# A nanobody against an archaeal polyketide cyclase/dehydrase

The target is an archaeal protein of the polyketide cyclase/dehydrase family, or possibly one domain of it. The site lies across several neighbouring strands and their adjoining loops, where acidic, basic and hydrophobic side chains intermingle. All structures and binding effects here are model predictions, and experiments might show otherwise.

Target sequence: MTVRVERTIEIAAPPERVWEFIADPGKRARPISVVDSFEVHDDTHATWHLSLPLPLVNRTITVETEDTERDPPNHVEFVGRSRVMRVVGEHDLEAVGEGTRLTNRFTVEGKLPGVERFFERNLDDELDNLETEIRRESEIEV

Starting nanobody, 114 residues: QVQLVESGGGLVQAEGSLRLSCLVSGDAFSKYAMGWYRQAPGKQREFVARINQFGHINYADSVRGRFTISKDNSKKTLYLQMGSLQPEDTAVYYCRLESFEEYWGQGTQVTVSS

A model of the two together, with the target as the first chain:
């Protein structure tokens, strides 16, 4: 089973500015509500500690993340792996005038039905959080 | 249960072409990233080409412009079209499917004579 979501938004900032946020493992992790804490190991590797509000999951889930493709400032793909879930995220950045068309794609594969069902219901809200923070951090302030 | 079966390998002269196929059993075909890897005698297995689960394609620098990865969803088959083959392309080629549980094929031999 997998849960898949895709969103395309317009951001009033050039791709290089949006890239500075979206390609940074720490900045990318911060707006995600289920991430309790994270450690950044280098530009392409991080560890996330998640708490999911599920009845049968009583402890923090450790997710190891790695960038699997990078083409600055246009494209990044990362994979996150844990014992109970696998997530793949992709960000595509296209220059459009003075701004950026950002497409965010995620898939979540869970070993437990509760994990996938949680993300099926909540992944759109997590994308809203991410997109709000991207705009706050990257849009031009004069 | 997922099984990957490669075919299409063989002996070819330098500058020749081959098309490799990877037939995927089960429902996994369209859901996951897939790719081709190769292993020459005495060397580590190396990346060749990948199409991710969103359709983005990436190639190793050594094959870019010579090889083309593609999928046929109706046949549940991943392809690698290899052109302008050189002796250094000689290897066992492996199909990979990147799910929660990683799947590899058994490999198909490609031999390029000079």
């Amino acid at each position: 089973m997998t849960v898949r979501v895709e969103r395309t938004i317009e951001i009033a900032a050039p791709p290089e500015r949006v890239w500075e946020f979206i390609a940074d493992p720490g900045k990318r992790a911060r707006p995600i509500s289920v991430v309790d804490s994270f450690e950044v190991h280098d530009d392409t590797h991080a560890t996330w500690h998640l708490s999911l509000p599920l009845p049968l999951v009583n402890r923090t889930i450790t997710v190891e993340t790695e960038d699997t493709e990078r083409d600055p400032p246009n494209h990044v793909e990362f994979v996150g792996r844990s014992r109970v879930m696998r997530v793949v995220g992709e960000h595509d950045l296209e220059a459009v005038g003075e701004g950026t068309r950002l497409t965010n794609r995620f898939t979540v594969e869970g070993k437990l039905p509760g994990v996938e069902r949680f993300f099926e219901r909540n992944l759109d809200d997590e994308l809203d959080n991410l997109e709000t923070e991207i705009r706050r951090e990257s849009e031009i302030e004069v | 249960q997922v099984q990957l079966v490669e075919s299409g390998g063989g002996l070819v002269q330098a500058e020749g072409s081959l098309r490799l196929s990877c037939l995927v059993s089960g429902d996994a075909f369209s859901k996951y990233a897939m790719g081709w890897y190769r292993q020459a005698p005495g060397k580590q297995r190396e990346f060749v080409a990948r199409i991710n689960q969103f359709g983005h394609i990436n190639y190793a620098d050594s094959v870019r412009g010579r090889f083309t990865i593609s999928k046929d969803n109706s046949k549940k088959t991943l392809y690698l079209q290899m052109g302008s083959l050189q002796p250094e392309d000689t290897a066992v080629y492996y199909c990979r499917l990147e799910s929660f549980e990683e799947y590899w094929g058994q490999g198909t031999q490609v031999t390029v004579s000079s």

Residues are numbered sequentially along each chain, without an antibody numbering scheme. The binder's CDR2 faces target E69, E77 and the strand surface around V88 and T107, while its CDR1 and CDR3 meet the region around target R86 and E109. Each design is built on, and compared with, the current lead, initially the starting nanobody.

## The CDR1 and CDR3 side

The first design is Y32K+R50P+E98D+S99R. In the starting binder, Y32 packs against and hydrogen-bonds to target E109, R50 forms salt bridges with E69 and E77, E98 makes a backbone hydrogen bond with R86, and S99 grazes R86 and E109. With these swaps, predicted affinity falls. The model cannot place the binder reliably. Losing the salt bridges and putting proline in a strand are plausible causes, but the effects cannot be separated.

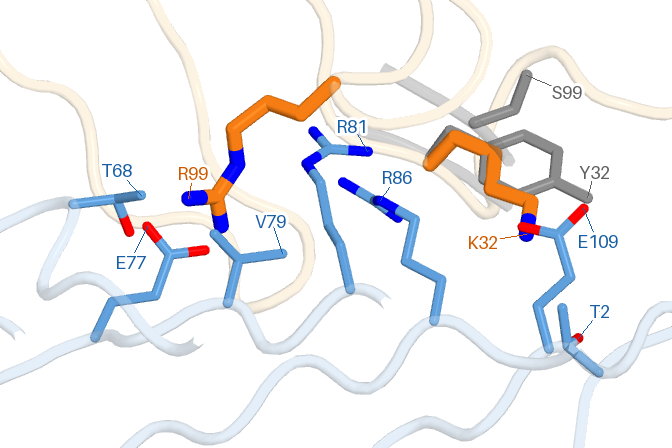
Binder swaps S99R and Y32K, overlaid on the earlier pose near target R81, R86 and E109, with old side chains gray, new ones orange and target residues blue. Here and below, any dashes link polar atoms that lie close in one sampled model; the text goes by what most predictions agree on, which may be fewer bonds.

S99Y alone replaces the small serine that brushes target R86 and E109. The predicted outcome is a loss of affinity, and the starting design remains the current lead. No dependable pose emerges, so it is only an inference that a ring is too bulky here.

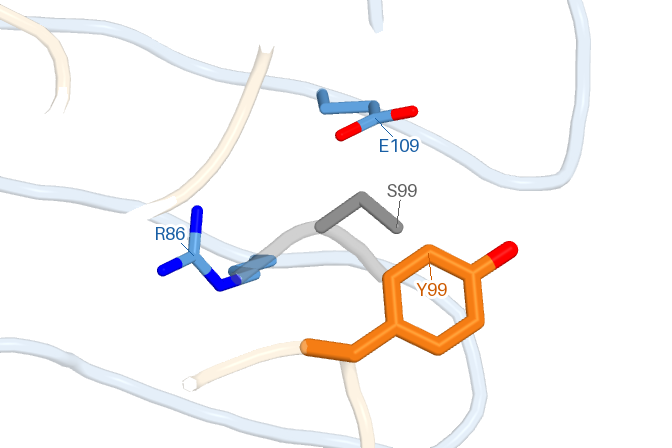
Binder swap S99Y beside target R86 and E109.

## The strand face and the interface rim

F54W enlarges the binder ring that lies against target R4, E90, R105, F106 and T107. The modelled hold on the target becomes much tighter, and this design becomes the current lead. W54 gains V88, gives up R4 and keeps the other contacts. Nearby, binder N52 trades packing against E77 for a hydrogen bond, while Q53 loses its backbone bond to R4 and its packing against T107. The broader indole probably covers more of the strand surface, including the nonpolar parts of its charged side chains.

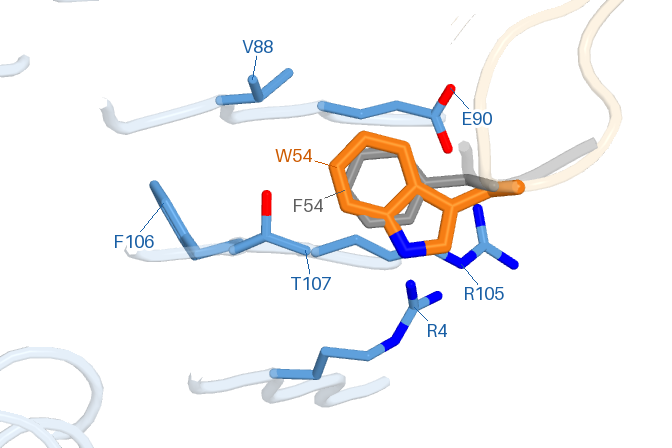
Binder swap F54W among target R4, V88, E90, R105, F106 and T107.

R50Q removes the charge from the binder arginine that rests against target E69 and pairs with E69 and E77. The prediction marks this swap as strongly affinity-lowering, and it is dropped. The binder's placement becomes uncertain. Glutamine can donate hydrogen bonds, but it is shorter and neutral, which suggests that these glutamates need a positive partner.

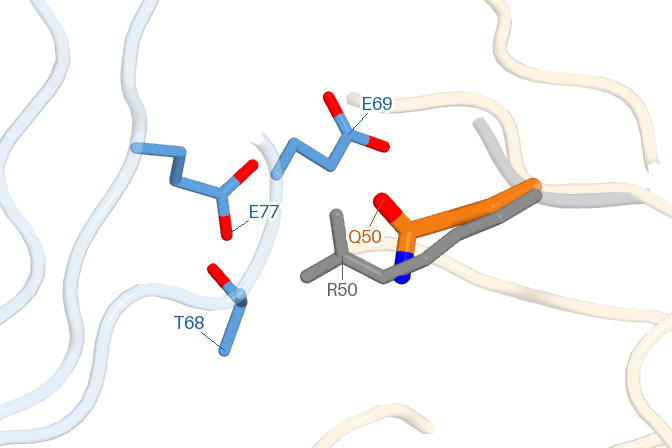
Binder swap R50Q, overlaid on the earlier pose, with target T68, E69 and E77.

E101T alters a binder glutamate that only skims target K111. Given this swap, the model expects diminished binding, so E101 stays. T101 still skims K111, and elsewhere binder Q53 loses its hydrogen bond to T107. A weaker attraction to the lysine may contribute, though the local contacts do not explain the result.

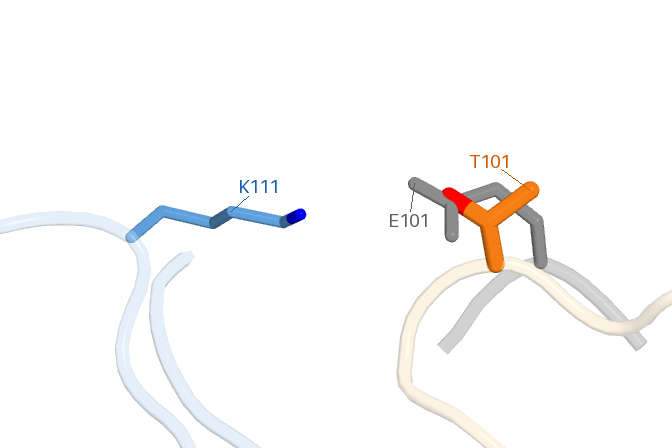
Binder swap E101T near target K111.

F100W changes the CDR3 ring that sits against target M85, R86, E109 and K111. Built into the current lead, it tightens predicted binding and is carried forward alongside W54. W100 keeps those contacts, adds V84 and G110, and hydrogen-bonds to E109. Binder Y32 also gains packing against R86, although binder E102 loses a salt bridge with R81. Tryptophan likely suits this spot because it offers both a wide nonpolar face and a hydrogen-bond donor.

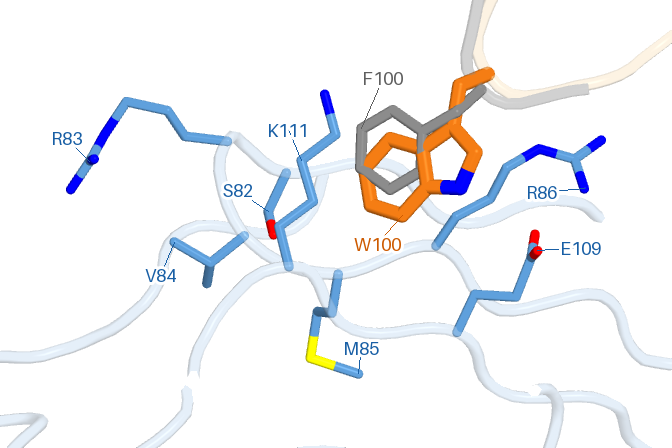
Binder swap F100W with target V84, M85, R86, E109 and K111.

Next comes K31L+W54Y+E98Q+W100E. Binder K31 lightly touches target T2, W54 covers V88, G89, E90 and R105 through T107, E98 bonds through the backbone to R86, and W100 spans V84 through R86 and E109 through K111. Predicted affinity falls sharply with this combination, which is set aside. There is no reliable pose. Exchanging a large ring for a carboxylate beside target E109 looks costly, but no one swap can be blamed.

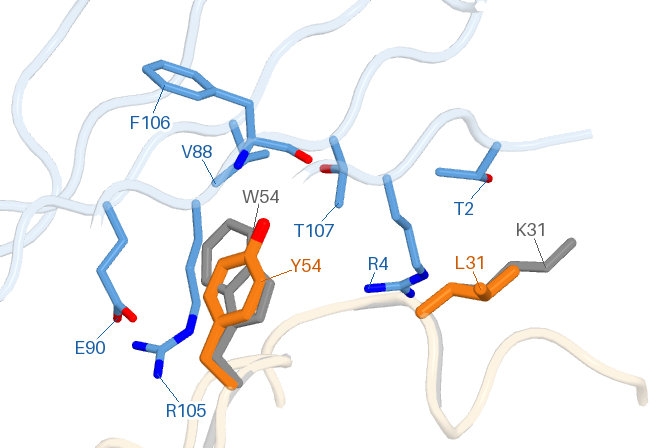
Binder swaps W54Y and K31L, overlaid on the earlier pose, with target T2, V88, E90 and R105 through T107.

R50K puts a different positive side chain in place of the arginine paired with target E69 and E77. The forecast is a loss of affinity, so the current lead keeps R50. K50 preserves the salt bridges and the packing against E69, while binder Y32 loses its packing against R86. Lysine costs less than glutamine did, which points to charge as the main need. Arginine's longer reach and flat guanidinium group may serve the glutamates better still.

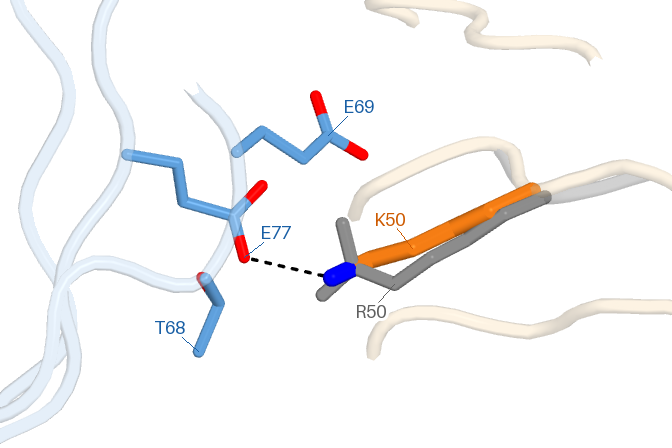
Binder swap R50K with target T68, E69 and E77.

S30T adds a methyl group to a CDR1 residue with no persistent target contact. The modelled grip is neither appreciably tighter nor looser, and the swap is not kept. T30 just reaches target R4, and binder S99 gains a backbone hydrogen bond with R86. The position seems too peripheral for so small a change to matter.

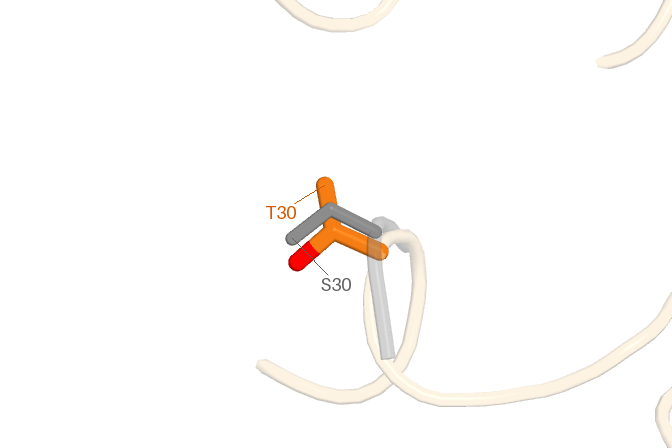
Binder swap S30T, with no target residue near enough to be drawn.

## CDR2 and its neighbouring loops

W54N puts a small amide where the binder's indole covers target V88 through E90 and R105 through T107. This design is predicted to be strongly affinity-lowering and goes no further. N54 hydrogen-bonds to E90, but the packing at this position is gone. A polar contact apparently cannot replace broad coverage of the strands.

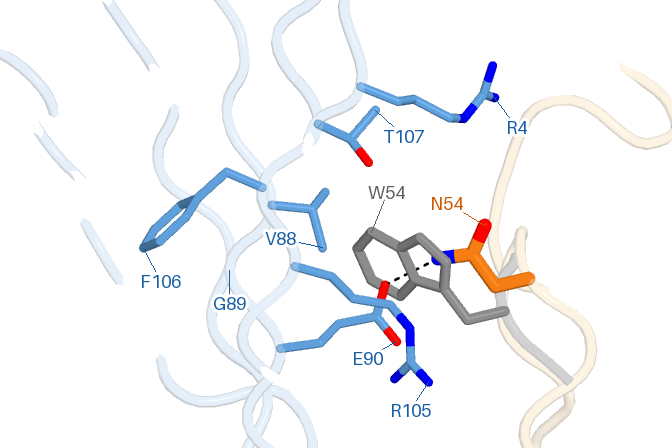
Binder swap W54N with target V88, G89, E90, R105, F106 and T107.

In K31M+R50G+Q53L+W54V, the outgoing binder residues are K31 at the edge of target T2, R50 paired with E69 and E77, Q53 against V88 and hydrogen-bonded to T107, and W54 on the strand face. Given these swaps, the model expects greatly diminished binding, and the current lead stands. It finds no convincing pose. Removing both the charge at 50 and the ring at 54 fits the earlier single-swap losses, while the effects of M31 and L53 remain unknown.

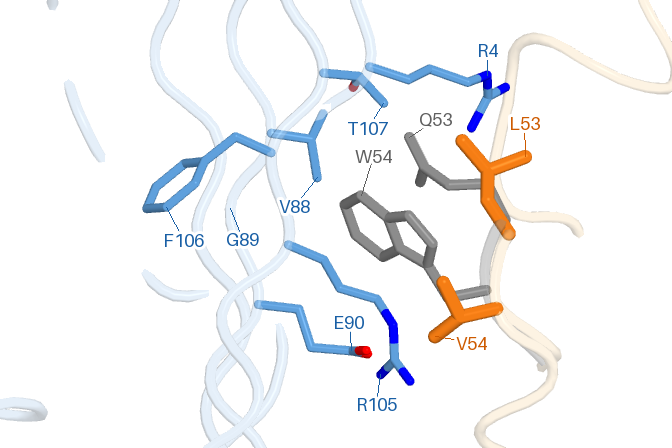
Binder swaps W54V and Q53L, overlaid on the earlier pose, with target R4, V88, E90 and R105 through T107.

The next design is N52K+W54S+H56E+W100Y. Binder N52 hydrogen-bonds to target E77 and E90, H56 leans on H75, W54 covers the strands, and W100 lies between the M85 and K111 segments. Introduced together, the swaps greatly loosen predicted binding and are discarded. The complex has no trustworthy pose. Serine leaves little to pack at 54, and E56 brings negative charge toward an acidic area, but neither effect is isolated.

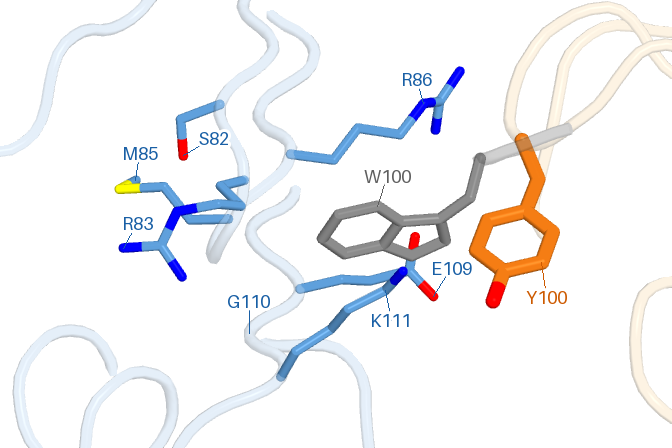
The binder's W100Y swap, overlaid on the earlier pose, with target M85, R86 and E109 through K111.

Y32R+N52M+N58R+W100Y again changes binder N52, bonded to target E77 and E90, and W100, bonded to E109. It also replaces Y32, which contacts R86 and E109, and N58, which grazes E69. With this set, computed affinity falls steeply, leaving the current lead in place. The pose is again unresolved. Methionine cannot reproduce the amide's hydrogen bonds, which may be part of the cause. Tyrosine at 100 has appeared only alongside other swaps, so its own effect is unclear.

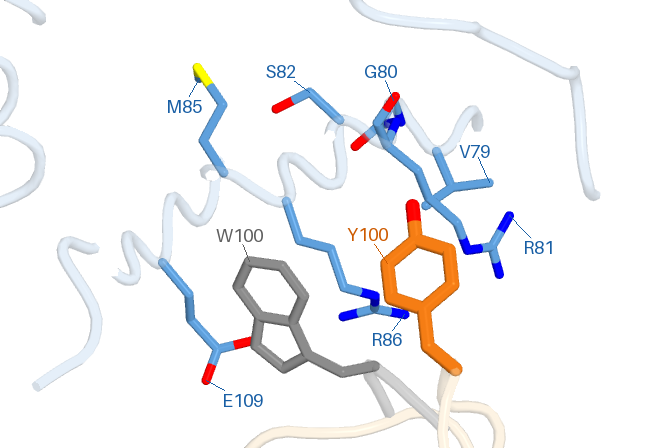
The binder's W100Y swap, overlaid on the earlier pose, with target R81, S82, M85, R86 and E109.

Q53H replaces the binder glutamine that packs against target V88 and hydrogen-bonds to T107. The prediction is essentially no change in affinity, and Q53 is retained. H53 makes the same contacts, while binder S99 gains a backbone bond with R86 and W54 loses touch with G89. Histidine appears able to do the same job as glutamine here.

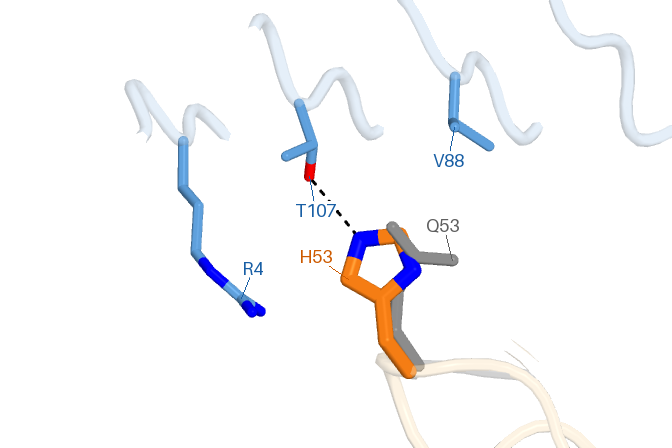
Binder swap Q53H with target R4, V88 and T107.

S30N+Y32F+N58D+E98D makes chemically modest changes. Binder S30 has no lasting contact, Y32 packs against target R86 and E109 and hydrogen-bonds to the latter, N58 brushes E69, and E98 has its backbone bond with R86. The predicted hold is much looser, and none of the swaps is kept. The model settles on no clear pose. F32 lacks the tyrosine hydroxyl and D58 puts an acid near E69, so small penalties may be adding up.

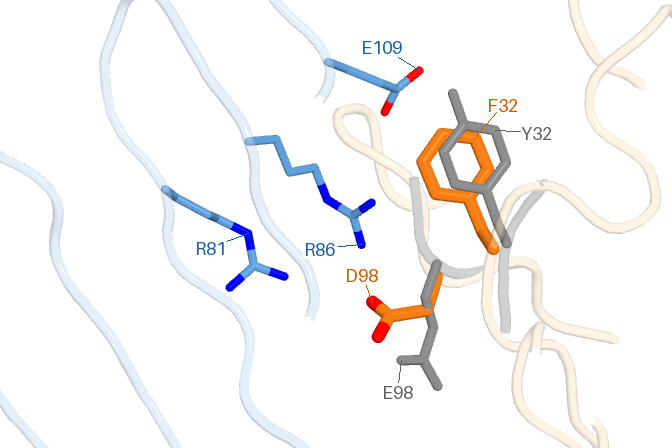
Binder swaps Y32F and E98D, overlaid on the earlier pose, with target R81, R86 and E109.

Q53V+W54F+H56R+N58S reworks CDR2. Beforehand, binder Q53 contacts target V88 and T107, W54 covers the strand face, H56 rests on H75, and N58 grazes E69. The model rates this design as affinity-enhancing, and it becomes the current lead, with W100 retained.

V53 packs against V88 and T107 and makes a backbone hydrogen bond with R4. F54 keeps the indole's contacts except G89. R56 stays against H75 and adds a salt bridge with D92, S58 hydrogen-bonds to E69, and binder S99 gains a backbone bond with R86. The new polar contacts and valine packing may outweigh the return to a smaller ring, but the gain belongs to the set. It does not show that phenylalanine is better than tryptophan at 54.

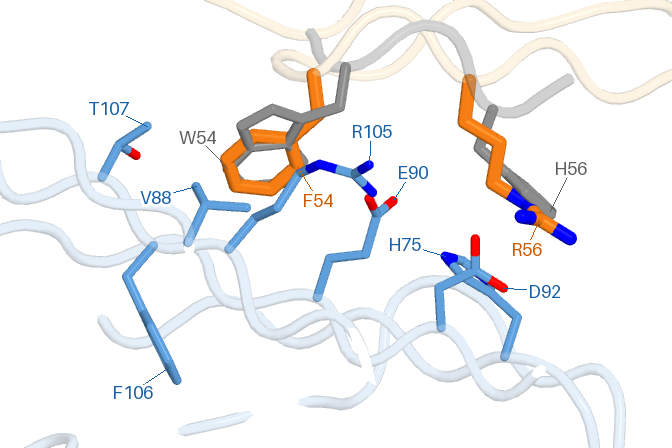
Binder swaps W54F and H56R with target H75, V88, E90, D92 and R105 through T107.

## The CDR3 ring and the CDR2 amide

W100Q replaces the binder indole that lies against target V84, M85, R86, E109 and K111 and hydrogen-bonds to E109. Given this swap, the model expects far weaker binding, so W100 stays. No secure pose is found. Glutamine still offers a hydrogen-bond donor, which suggests that the ring's packing is the larger part of what tryptophan supplies.

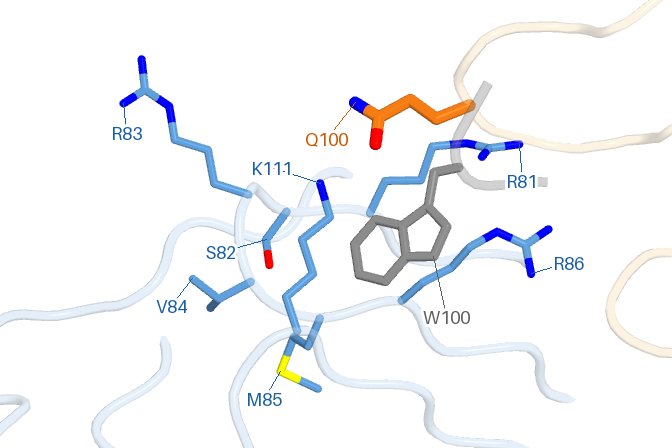
Binder swap W100Q, overlaid on the earlier pose, with target R81 through R86 and K111.

N52I puts a branched hydrocarbon in place of the binder amide that packs against target E77 and hydrogen-bonds to E77 and E90. Built into the current lead, it severely loosens predicted binding and is not adopted. The binder's position can no longer be modelled with confidence. Isoleucine probably leaves the carboxylates without a polar partner and may also crowd the loop.

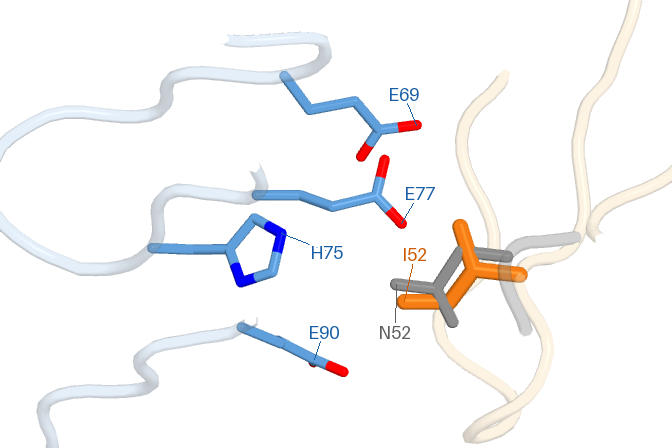
Binder swap N52I, overlaid near target E69, H75, E77 and E90.

## What this target wants from a binder

The best design overall is the starting nanobody with Q53V+H56R+N58S+F100W, position 54 having returned to phenylalanine. It is predicted to bind far better than the start, and its interface is modelled with confidence.

Final sequence: QVQLVESGGGLVQAEGSLRLSCLVSGDAFSKYAMGWYRQAPGKQREFVARINVFGRISYADSVRGRFTISKDNSKKTLYLQMGSLQPEDTAVYYCRLESWEEYWGQGTQVTVSS

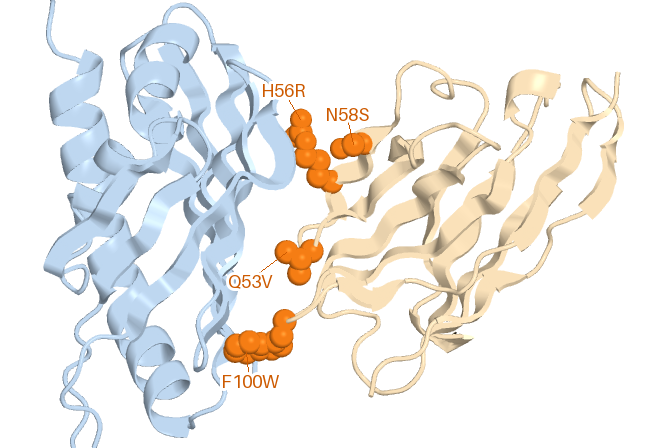
The whole final complex, with the target pale blue, the binder pale orange and side chains that differ from the start as orange spheres.

The predictions favor large aromatic side chains at binder positions 54 and 100. Position 54 covers target V88, E90 and R105 through T107, where tryptophan does better as a single swap and phenylalanine serves in the reworked CDR2. Position 100 favors tryptophan, packed between the M85 and K111 segments and bonded to E109.

Facing the acidic residues, the predictions favor arginine at binder 50 for target E69 and E77, and asparagine at 52 for E77 and E90. Binder V53, R56 and S58 are favored as a group with F54, reaching target T107, D92 and E69 respectively. Binder Y32 and E98 maintain contacts around R86 and E109, though neither is tested alone.

The swaps to avoid, on these predictions, are amides in place of either ring, a neutral residue or even lysine at 50, isoleucine at 52, tyrosine at 99 and threonine at 101. Threonine at 30 and histidine in place of Q53 are tolerated without a predicted gain.